Nanobody mutations against a cyanobacterial short-chain dehydrogenase/reductase

The target is a short-chain dehydrogenase/reductase (SDR) from Cyanophyceae, possibly just one domain of the protein. The binder is a 113-residue nanobody.

Target sequence: MNNKVAVVVGATWGIGAAVARKLAQTGTKLVLVARNSTQLQTLAKELETTEVLPVSTDITDPQQVDSLIQKTSDYLGQIDILINAAGAGILKQWNKMEINIQPESHLFF

Starting nanobody: EVQLVESGGGVVQPGGSLRLSCVASRITISDSIMAWYRQTPGNQRDWLATIYTDGDANYADSVKGRFTVSRDNAKNTVYLQMNSLRPEDTALYYCRDLWEGYWGQGTLVTVSS

Structure prediction before any mutation:
């Protein structure tokens, strides 16, 4: 459980931030994704005892999404949970990932 | 090519202190979030501390109160001050640039009586 890795896209929005906070309470390592790096750092600092990787990404840019996927794989070696609170368009670039959605980690759009 | 070079490791007795340095080249650390990790034999790398662009820092519970991360942007350097060292702190210590994901080569710290 303590080695689980979650990526939260749209992390600076209300639902994305709330999911990030709940996942941090379980000892889950986090990759927080949004466009605004200052807002990402503010959220990351709030999650004091959790390993957090804030990644500033414009998810409408396919090359930035490819870079995000590569960074996440290189950083943590695996992704167990993907939460997309920012909308459609990113899932097909994650197409080889198996996403097992638990009741408390629903994928939102 | 981006390089992160850790230094300051060595052998120290329990209760002792060390200061590690991480000097960056070909990146400007003032724009980056920097972190320290350590790795013991047979284990994955453990996150220790993150220092944000404004100088604020977060720490893992295992080192909070004993370790302090700081940055000197003019020298393009991040530091890890390690106090009250214990035998279980023996590890290879790495710095990392979280913006681009580069790792240093590591510096060995041995805490032994």
């Amino acid at each position: 459980m303590n080695n689980k890795v979650a990526v939260v896209v749209g992390a600076t929005w209300g639902i994305g931030a709330a999911v990030a906070r709940k996942l941090a309470q379980t000892g889950t390592k986090l990759v927080l994704v949004a466009r605004n790096s200052t807002q990402l750092q503010t959220l990351a600092k709030e999650l004091e005892t959790t390993e957090v990787l804030p990644v500033s990404t414009d998810i409408t840019d396919p090359q930035q999404v490819d870079s995000l996927i590569q960074k996440t794989s290189d950083y943590l070696g695996q992704i167990d949970i993907l939460i997309n609170a920012a909308g459609a368009g990113i899932l097909k670039q994650w197409n080889k990932m198996e996403i097992n959605i638990q009741p408390e980690s629903h994928l939102f759009f | 090519e981006v390089q992160l070079v850790e230094s300051g490791g060595g052998v120290v007795q329990p209760g002792g202190s060390l200061r590690l340095s991480c000097v960056a080249s070909r990146i400007t650390i003032s724009d980056s979030i920097m972190a320290w990790y350590r790795q013991t034999p047979g284990n994955q790398r453990d996150w220790l501390a993150t220092i944000y662009t404004d100088g604020d820092a977060n720490y893992a519970d295992s080192v909070k109160g004993r370790f302090t991360v700081s940055r000197d942007n003019a020298k393009n350097t991040v530091y890890l001050q390690m106090n009250s060292l214990r035998p279980e702190d023996t590890a290879l210590y790495y710095c990392r640039d979280l913006w681009e994901g580069y790792w240093g080569q590591g510096t060995l710290v041995t805490v032994s009586s």

The site covers a target helix carrying Gln41, Ala44 and Lys45, the following loop, a strand containing Leu53 and Pro54, and the stretch around Lys71 and Tyr75. Numbering is sequential along each chain, not by an antibody scheme. All structures and outcomes here are inferred by computation, not measured. Each variant is built on and compared with the baseline, the best design up to that point. Mutations are always in the nanobody.

1. Arg96→Lys. This CDR3 arginine rests against the target's Tyr75. The swap is computed to be favorable and enters the baseline. Lysine keeps both the positive charge and the Tyr75 contact, so the contacts do not explain the gain.

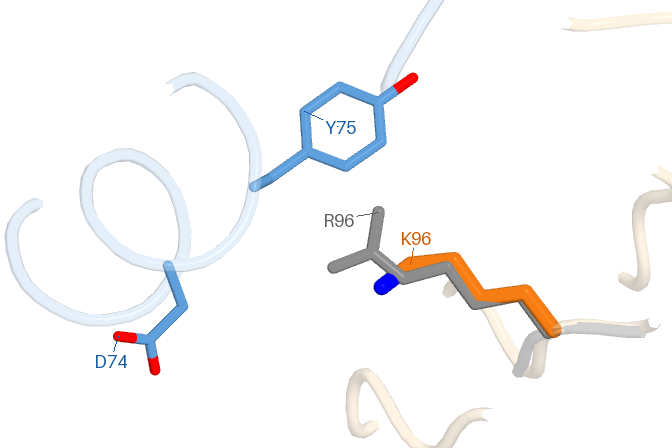
Arg96→Lys near target Asp74 and Tyr75, with the old side chain gray, the new one orange and target residues blue. These views use one predicted model apiece and draw its polar contacts as dashes; the text goes by what most predictions agree on, which may be fewer bonds.

2. Tyr59→Thr + Leu98→Trp. Tyr59 in CDR2 grazes target Glu48 and Thr49, while Leu98 in CDR3 sits against target Leu53. The pair is computed to be strongly unfavorable. Trp98 reaches the target's Leu53, Val55 and Tyr75, but framework Trp47 and Asp61 lose their packing against target Thr49. The bulky indole may shift the nanobody, though Thr59 could also be responsible.

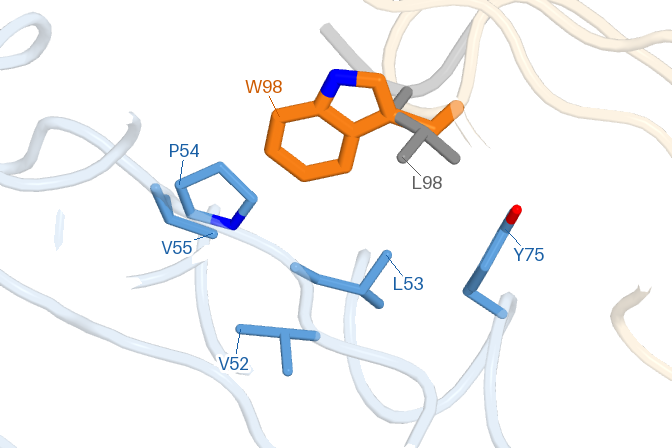
Leu98→Trp with target Leu53, Val55 and Tyr75.

3. Tyr52→Phe + Asp54→Asn. In CDR2, Tyr52 lies over target Gln41, Ala44 and Lys45, and Asp54 forms a salt bridge with that lysine. The computed effect is strongly unfavorable, with no reliable binding geometry. Phenylalanine keeps the ring, whereas asparagine gives up the charge, making the salt bridge the likelier loss.

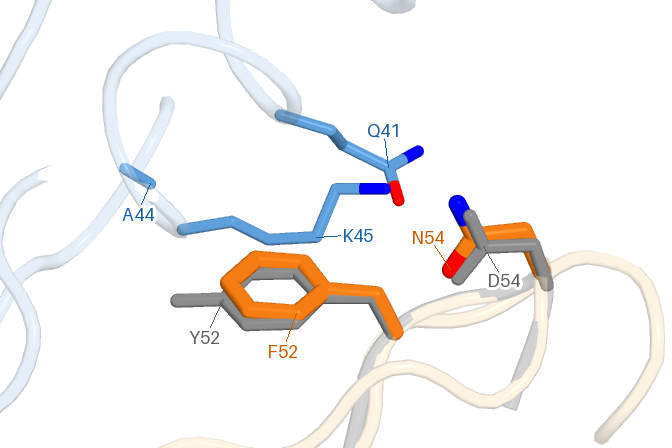
Tyr52→Phe + Asp54→Asn laid onto the earlier pose, beside target Gln41, Ala44 and Lys45.

4. Tyr52→Glu. The ring covering target Gln41, Ala44 and Lys45 gives way to an acid. This is computed to be strongly unfavorable, and the complex becomes uncertain. Glutamate might seem a natural partner for Lys45, but the nanobody's Asp54 and Asp56 already serve it. Position 52 probably needs a broad nonpolar face instead.

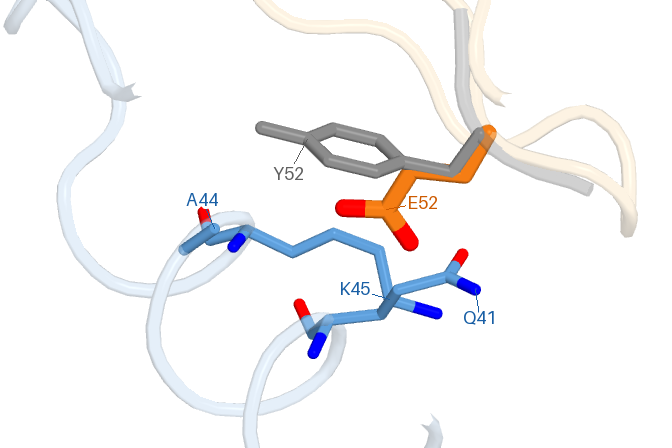
Tyr52→Glu overlaid on the earlier pose, with target Gln41, Ala44 and Lys45.

5. Tyr52→Gly + Tyr59→Glu + Leu98→Ile. These residues meet the target's helix, the loop at Glu48, and Leu53, respectively. Together the mutations are computed to be strongly unfavorable, leaving no dependable placement. Deleting the ring at 52 could be enough, although an acid near target Glu48 and a β-branched residue at 98 may contribute.

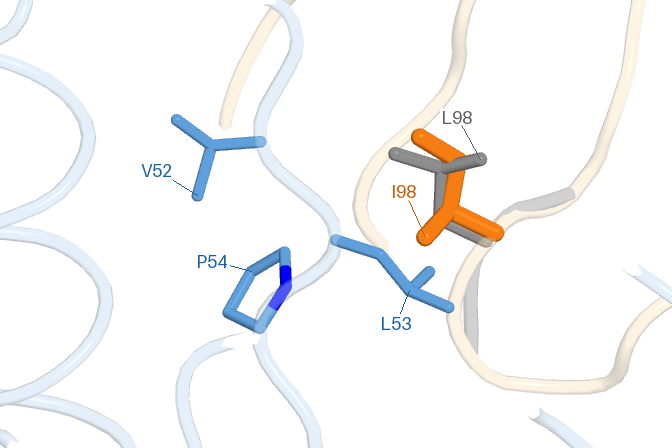
Leu98→Ile on the earlier pose, near target Val52, Leu53 and Pro54.

6. Thr53→Asp + Leu98→Pro + Glu100→Ser. Thr53 hydrogen bonds to target Gln41 through backbone and side chain, Leu98 contacts target Leu53, and Glu100 has no steady partner. The result is computed to be strongly unfavorable, and docking is unresolved. Aspartate may disturb the Gln41 bonds, or proline may distort CDR3.

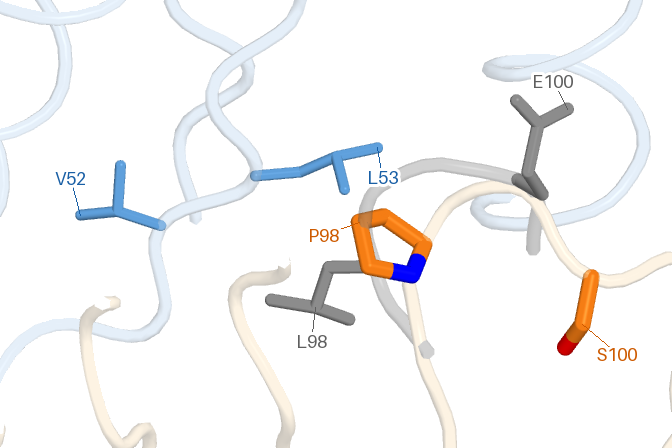
Leu98→Pro + Glu100→Ser on the earlier pose, with target Val52 and Leu53.

7. Tyr59→Phe. The tyrosine only brushes target Glu48 and Thr49. Removing its hydroxyl is computed to be neutral, so the baseline keeps Tyr59. Phenylalanine makes the same faint contacts, suggesting the hydroxyl does little here.

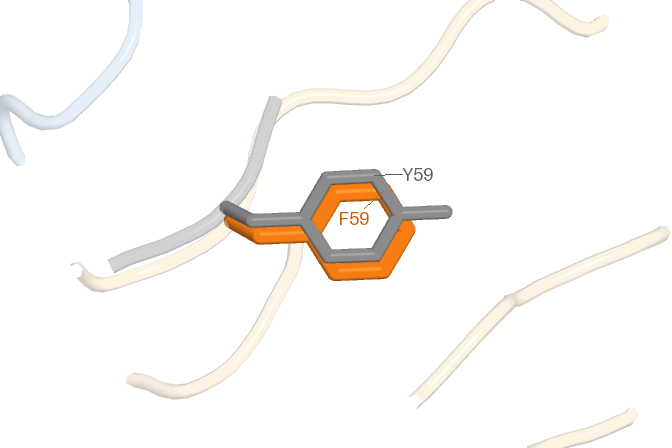
Tyr59→Phe, with no target residue close enough to draw.

8. Thr53→Leu + Asp54→Glu + Asn58→His. Thr53 bonds to target Gln41 and Asp54 pairs with target Lys45. Asn58 hydrogen bonds to the target backbone at Ala44 and Lys45. This set is computed to be strongly unfavorable, and no trustworthy complex emerges. All three replacements are larger, and leucine cannot hydrogen bond through its side chain, so a close polar fit is plausibly disrupted.

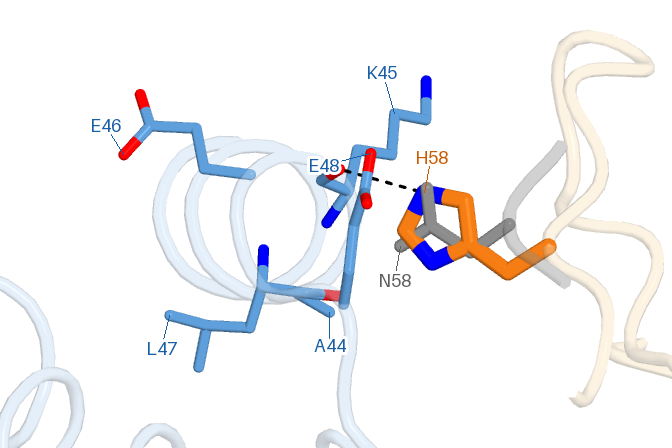
Asn58→His beside target Ala44 through Glu48.

9. Tyr52→Phe + Tyr59→Phe + Leu98→Gly. The originals touch the target's helix, the edge of its loop, and Leu53, respectively. The combination is computed to be unfavorable. Phe52 retains packing with target Ala44 and Lys45 but not Gln41, Gly98 hardly reaches Leu53, and framework Lys64 loses its salt bridge to target Glu48. Since Phe59 alone is neutral, the missing side chain at 98 is a reasonable suspect.

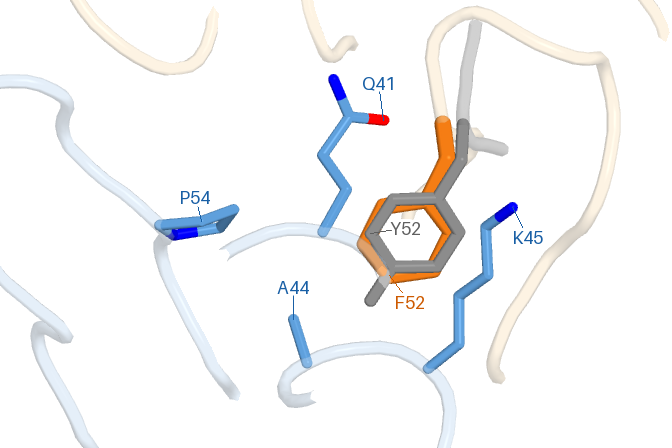
Tyr52→Phe with target Gln41, Ala44, Lys45 and Pro54.

10. Ile33→Val + Tyr52→Asn. Ile33 in CDR1 contacts target Gln41 and Pro54, and Tyr52 covers the adjacent helix. Shrinking both is computed to be strongly unfavorable, with the nanobody's position left in doubt. Again the ring at 52 is gone, and valine may further thin the nonpolar contact.

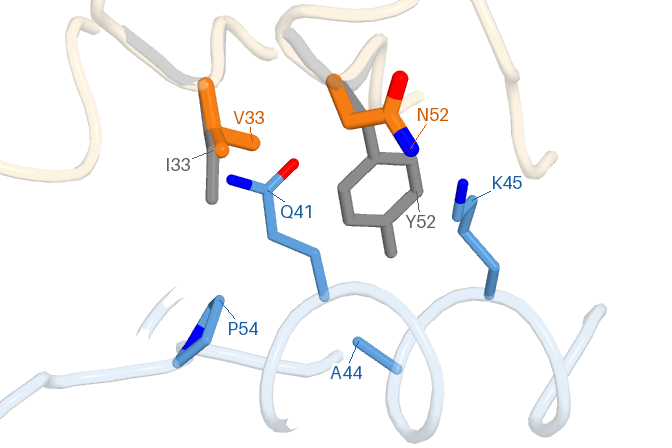
Tyr52→Asn + Ile33→Val on the earlier pose, with target Gln41, Ala44, Lys45 and Pro54.

11. Asn58→Glu + Tyr59→His + Leu98→Tyr. Asn58 bonds to the target helix's backbone, Tyr59 skims the loop, and Leu98 meets target Leu53. The trio is computed to be strongly unfavorable and yields no credible binding mode. Glutamate cannot donate hydrogen bonds to backbone carbonyls as asparagine can, and it brings negative charge toward target Glu48. Tyr98 may also be too bulky.

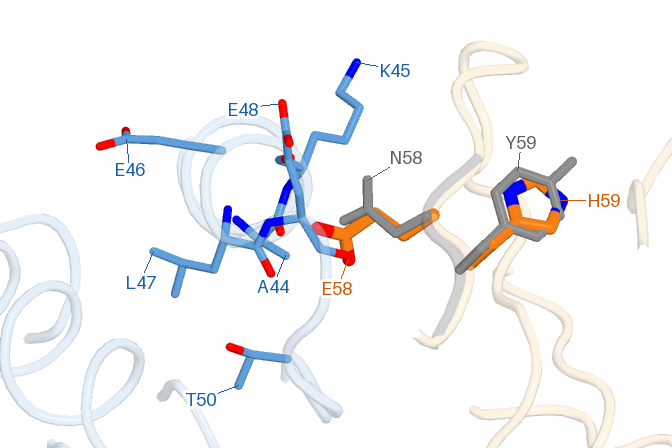
Asn58→Glu + Tyr59→His on the earlier pose, near target Ala44, Lys45, Glu48 and Thr50.

12. Ile33→Leu + Gly101→Asn. Ile33 touches target Gln41 and Pro54, while Gly101 in CDR3 makes no lasting contact. This pair is computed to be favorable, and both are carried forward. Leu33 keeps only Pro54, and Asn101 hydrogen bonds to target Ser73 and the Gln70 backbone. The nanobody's Lys96 gains a salt bridge, and its Trp103 a hydrogen bond, to target Asp74. Its Trp99 trades a hydrogen bond with target Lys71 for one with the Pro54 backbone. This polar network probably explains the gain, though neither mutation is tested alone.

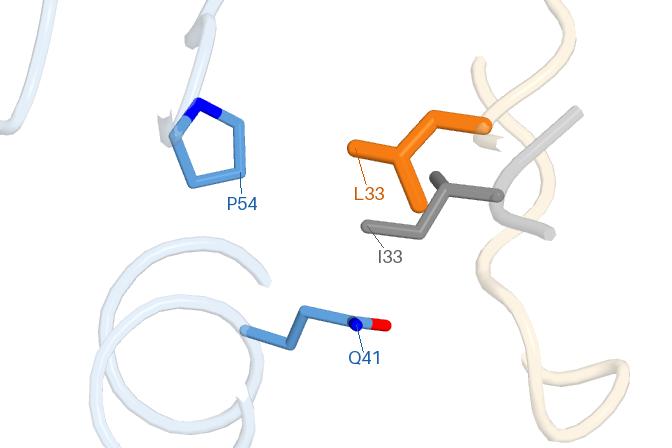
Ile33→Leu with target Gln41 and Pro54.

13. Tyr52→Phe + Asp56→Pro. Tyr52 covers the target helix, and Asp56 both leans on and salt-bridges to target Lys45. The outcome is computed to be strongly unfavorable, without a well-defined complex. Proline removes the charge and restricts the CDR2 backbone, either of which could be costly.

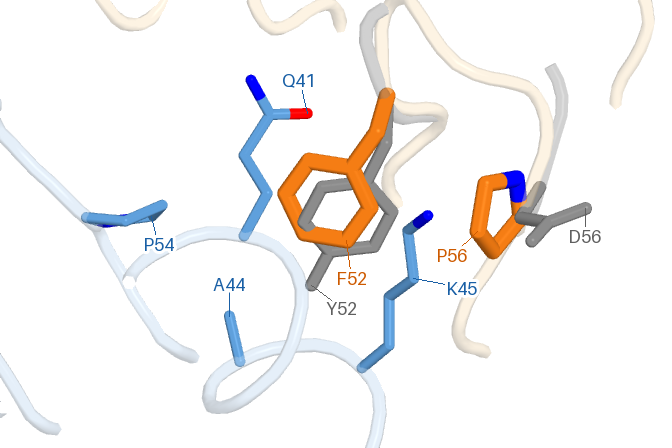
Tyr52→Phe + Asp56→Pro on the earlier pose, with target Gln41, Ala44, Lys45 and Pro54.

14. Tyr52→Phe. The residue over target Gln41, Ala44 and Lys45 now changes alone. It is computed to be neutral, and the baseline stays. Phenylalanine preserves those contacts, so the hydroxyl appears dispensable. That points to Asp56→Pro in variant 13 and, less directly, Asp54→Asn in variant 3.

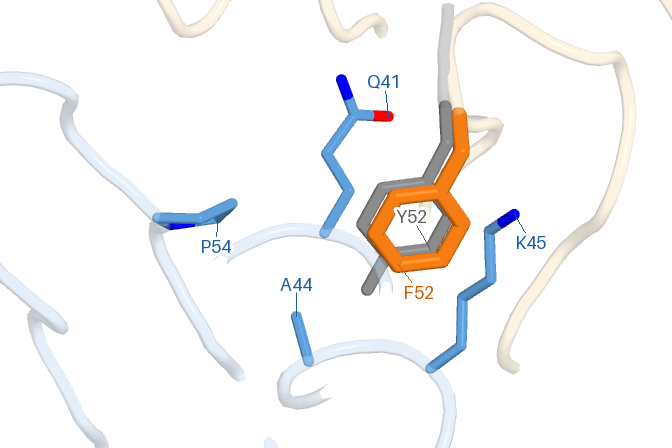
Tyr52→Phe beside target Gln41, Ala44, Lys45 and Pro54.

15. Ser32→Thr. This CDR1 serine has no consistent target contact. The mutation is computed to make no real difference and is not kept. Threonine finds no partner either.

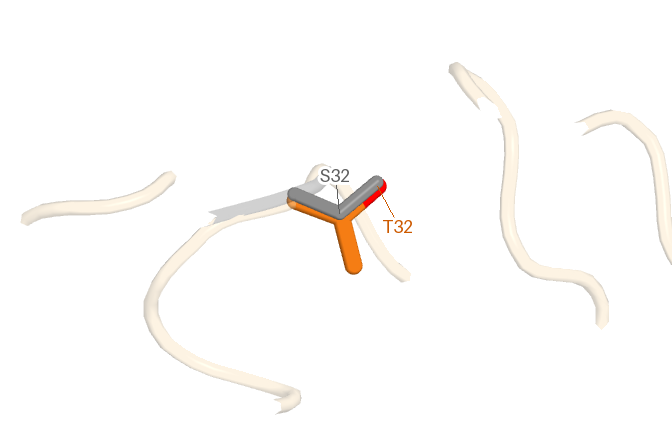
Ser32→Thr, with no target residue near enough to show.

16. Ile29→Val + Tyr52→Phe + Leu98→Met. Ile29 in CDR1 has no steady contact, Tyr52 lies on the target helix, and Leu98 touches target Leu53. The set is computed to be favorable, and all three join the baseline. Val29 remains unengaged, Phe52 and Met98 keep their predecessors' partners, and Asn101 adds a hydrogen bond to the target's Lys71 backbone. Flexible methionine may let CDR3 settle better, but its contribution is not isolated.

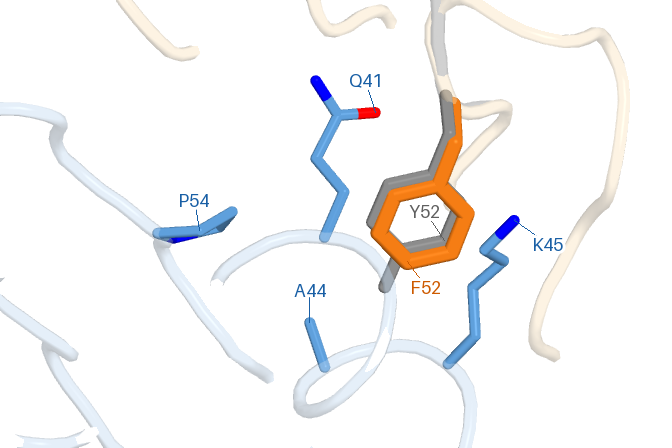
Tyr52→Phe against target Gln41, Ala44, Lys45 and Pro54.

17. Leu33→Asn. The leucine rests on target Pro54. Its replacement is computed to be strongly unfavorable, and the predicted arrangement becomes unreliable. Asparagine is similar in size but polar, so proline's ring likely needs a hydrophobic partner.

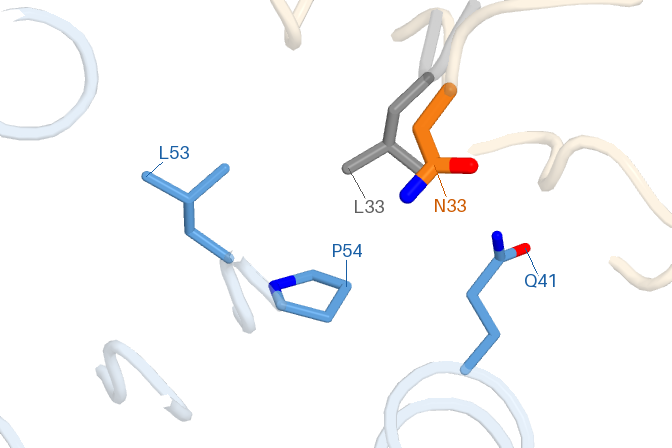
Leu33→Asn on the earlier pose, with target Gln41, Leu53 and Pro54.

18. Asn58→Lys + Tyr59→Trp + Asn101→Tyr. Asn58 bonds to the target backbone at Ala44, Lys45 and Glu48, and Tyr59 grazes the loop. Asn101 bonds to target Gln70, Lys71 and Ser73. These mutations are computed to be strongly unfavorable, with no convincing docking. Replacing both compact amides with larger groups probably breaks their hydrogen bonds.

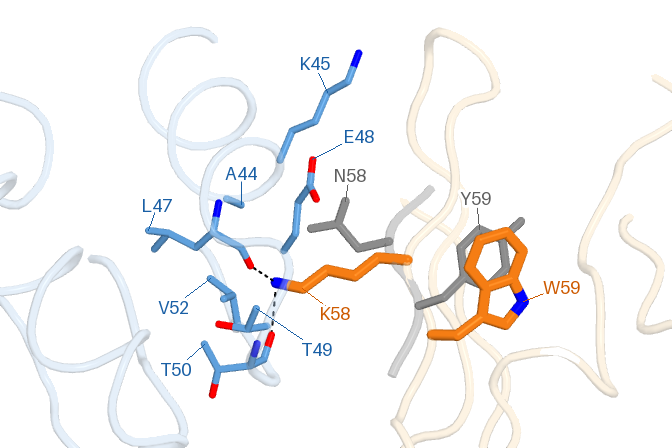
Asn58→Lys + Tyr59→Trp near target Ala44, Lys45, Glu48 and Thr49.

19. Asp56→Ser + Asn101→Asp. Asp56 pairs with target Lys45, and Asn101 bonds to target Gln70, Lys71 and Ser73. The pair is computed to be strongly unfavorable. Ser56 scarcely reaches Lys45, while Asp101 sits near target Asp74, which loses its bonds to the nanobody's Lys96 and Trp103. Charge repulsion and the lost salt bridges may all contribute.

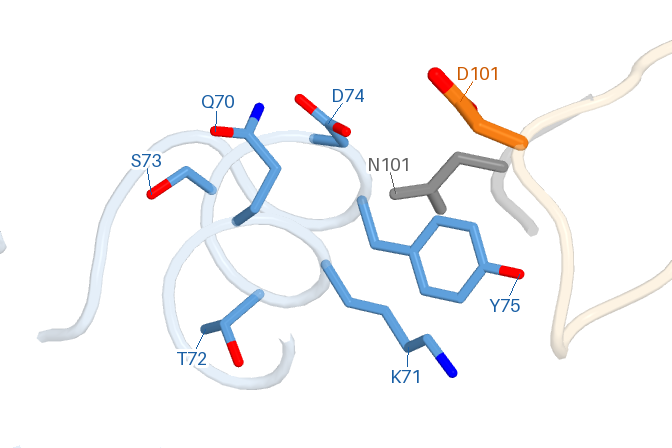
Asn101→Asp beside target Gln70 through Tyr75.

The best design is variant 16, carrying Ile29→Val + Ile33→Leu + Tyr52→Phe + Arg96→Lys + Leu98→Met + Gly101→Asn. It is computed to be far more favorable than the start, and its interface is predicted with confidence.

Final nanobody: EVQLVESGGGVVQPGGSLRLSCVASRITVSDSLMAWYRQTPGNQRDWLATIFTDGDANYADSVKGRFTVSRDNAKNTVYLQMNSLRPEDTALYYCKDMWENYWGQGTLVTVSS

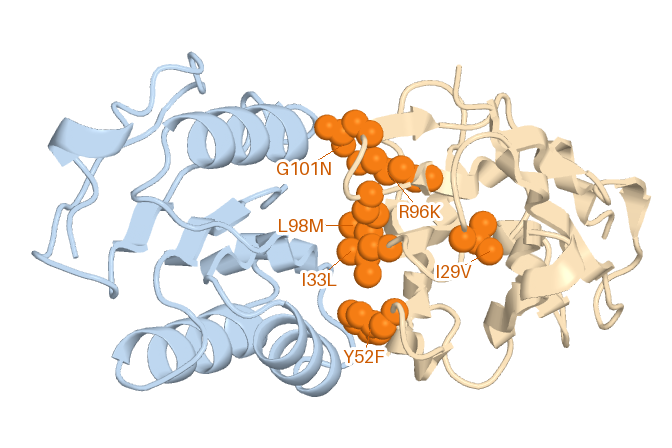
The final complex, target pale blue and nanobody pale orange, with side chains that differ from the start as orange spheres.

Along the target's helix, the predictions favor an aromatic ring, Tyr or Phe, at nanobody position 52. They also favor keeping Thr53 for target Gln41, Asp54 and Asp56 for target Lys45, and Asn58 for the backbone, although these four change only in combinations. Target Pro54 and Leu53 suit medium hydrophobic side chains: Leu or Ile at 33, and Met or Leu at 98. Around target Ser73 and Asp74, the preferred residues are a neutral amide at 101 and lysine at 96. Framework Tyr37, Trp47, Asp61 and Lys64, never mutated, hold the target loop from Glu48 to Glu51.

The predictions argue against losing the ring at 52, putting a polar residue at 33, or removing the acids facing target Lys45. With less certainty, they also disfavor an acid beside target Asp74 and glycine, proline or large aromatics at 98.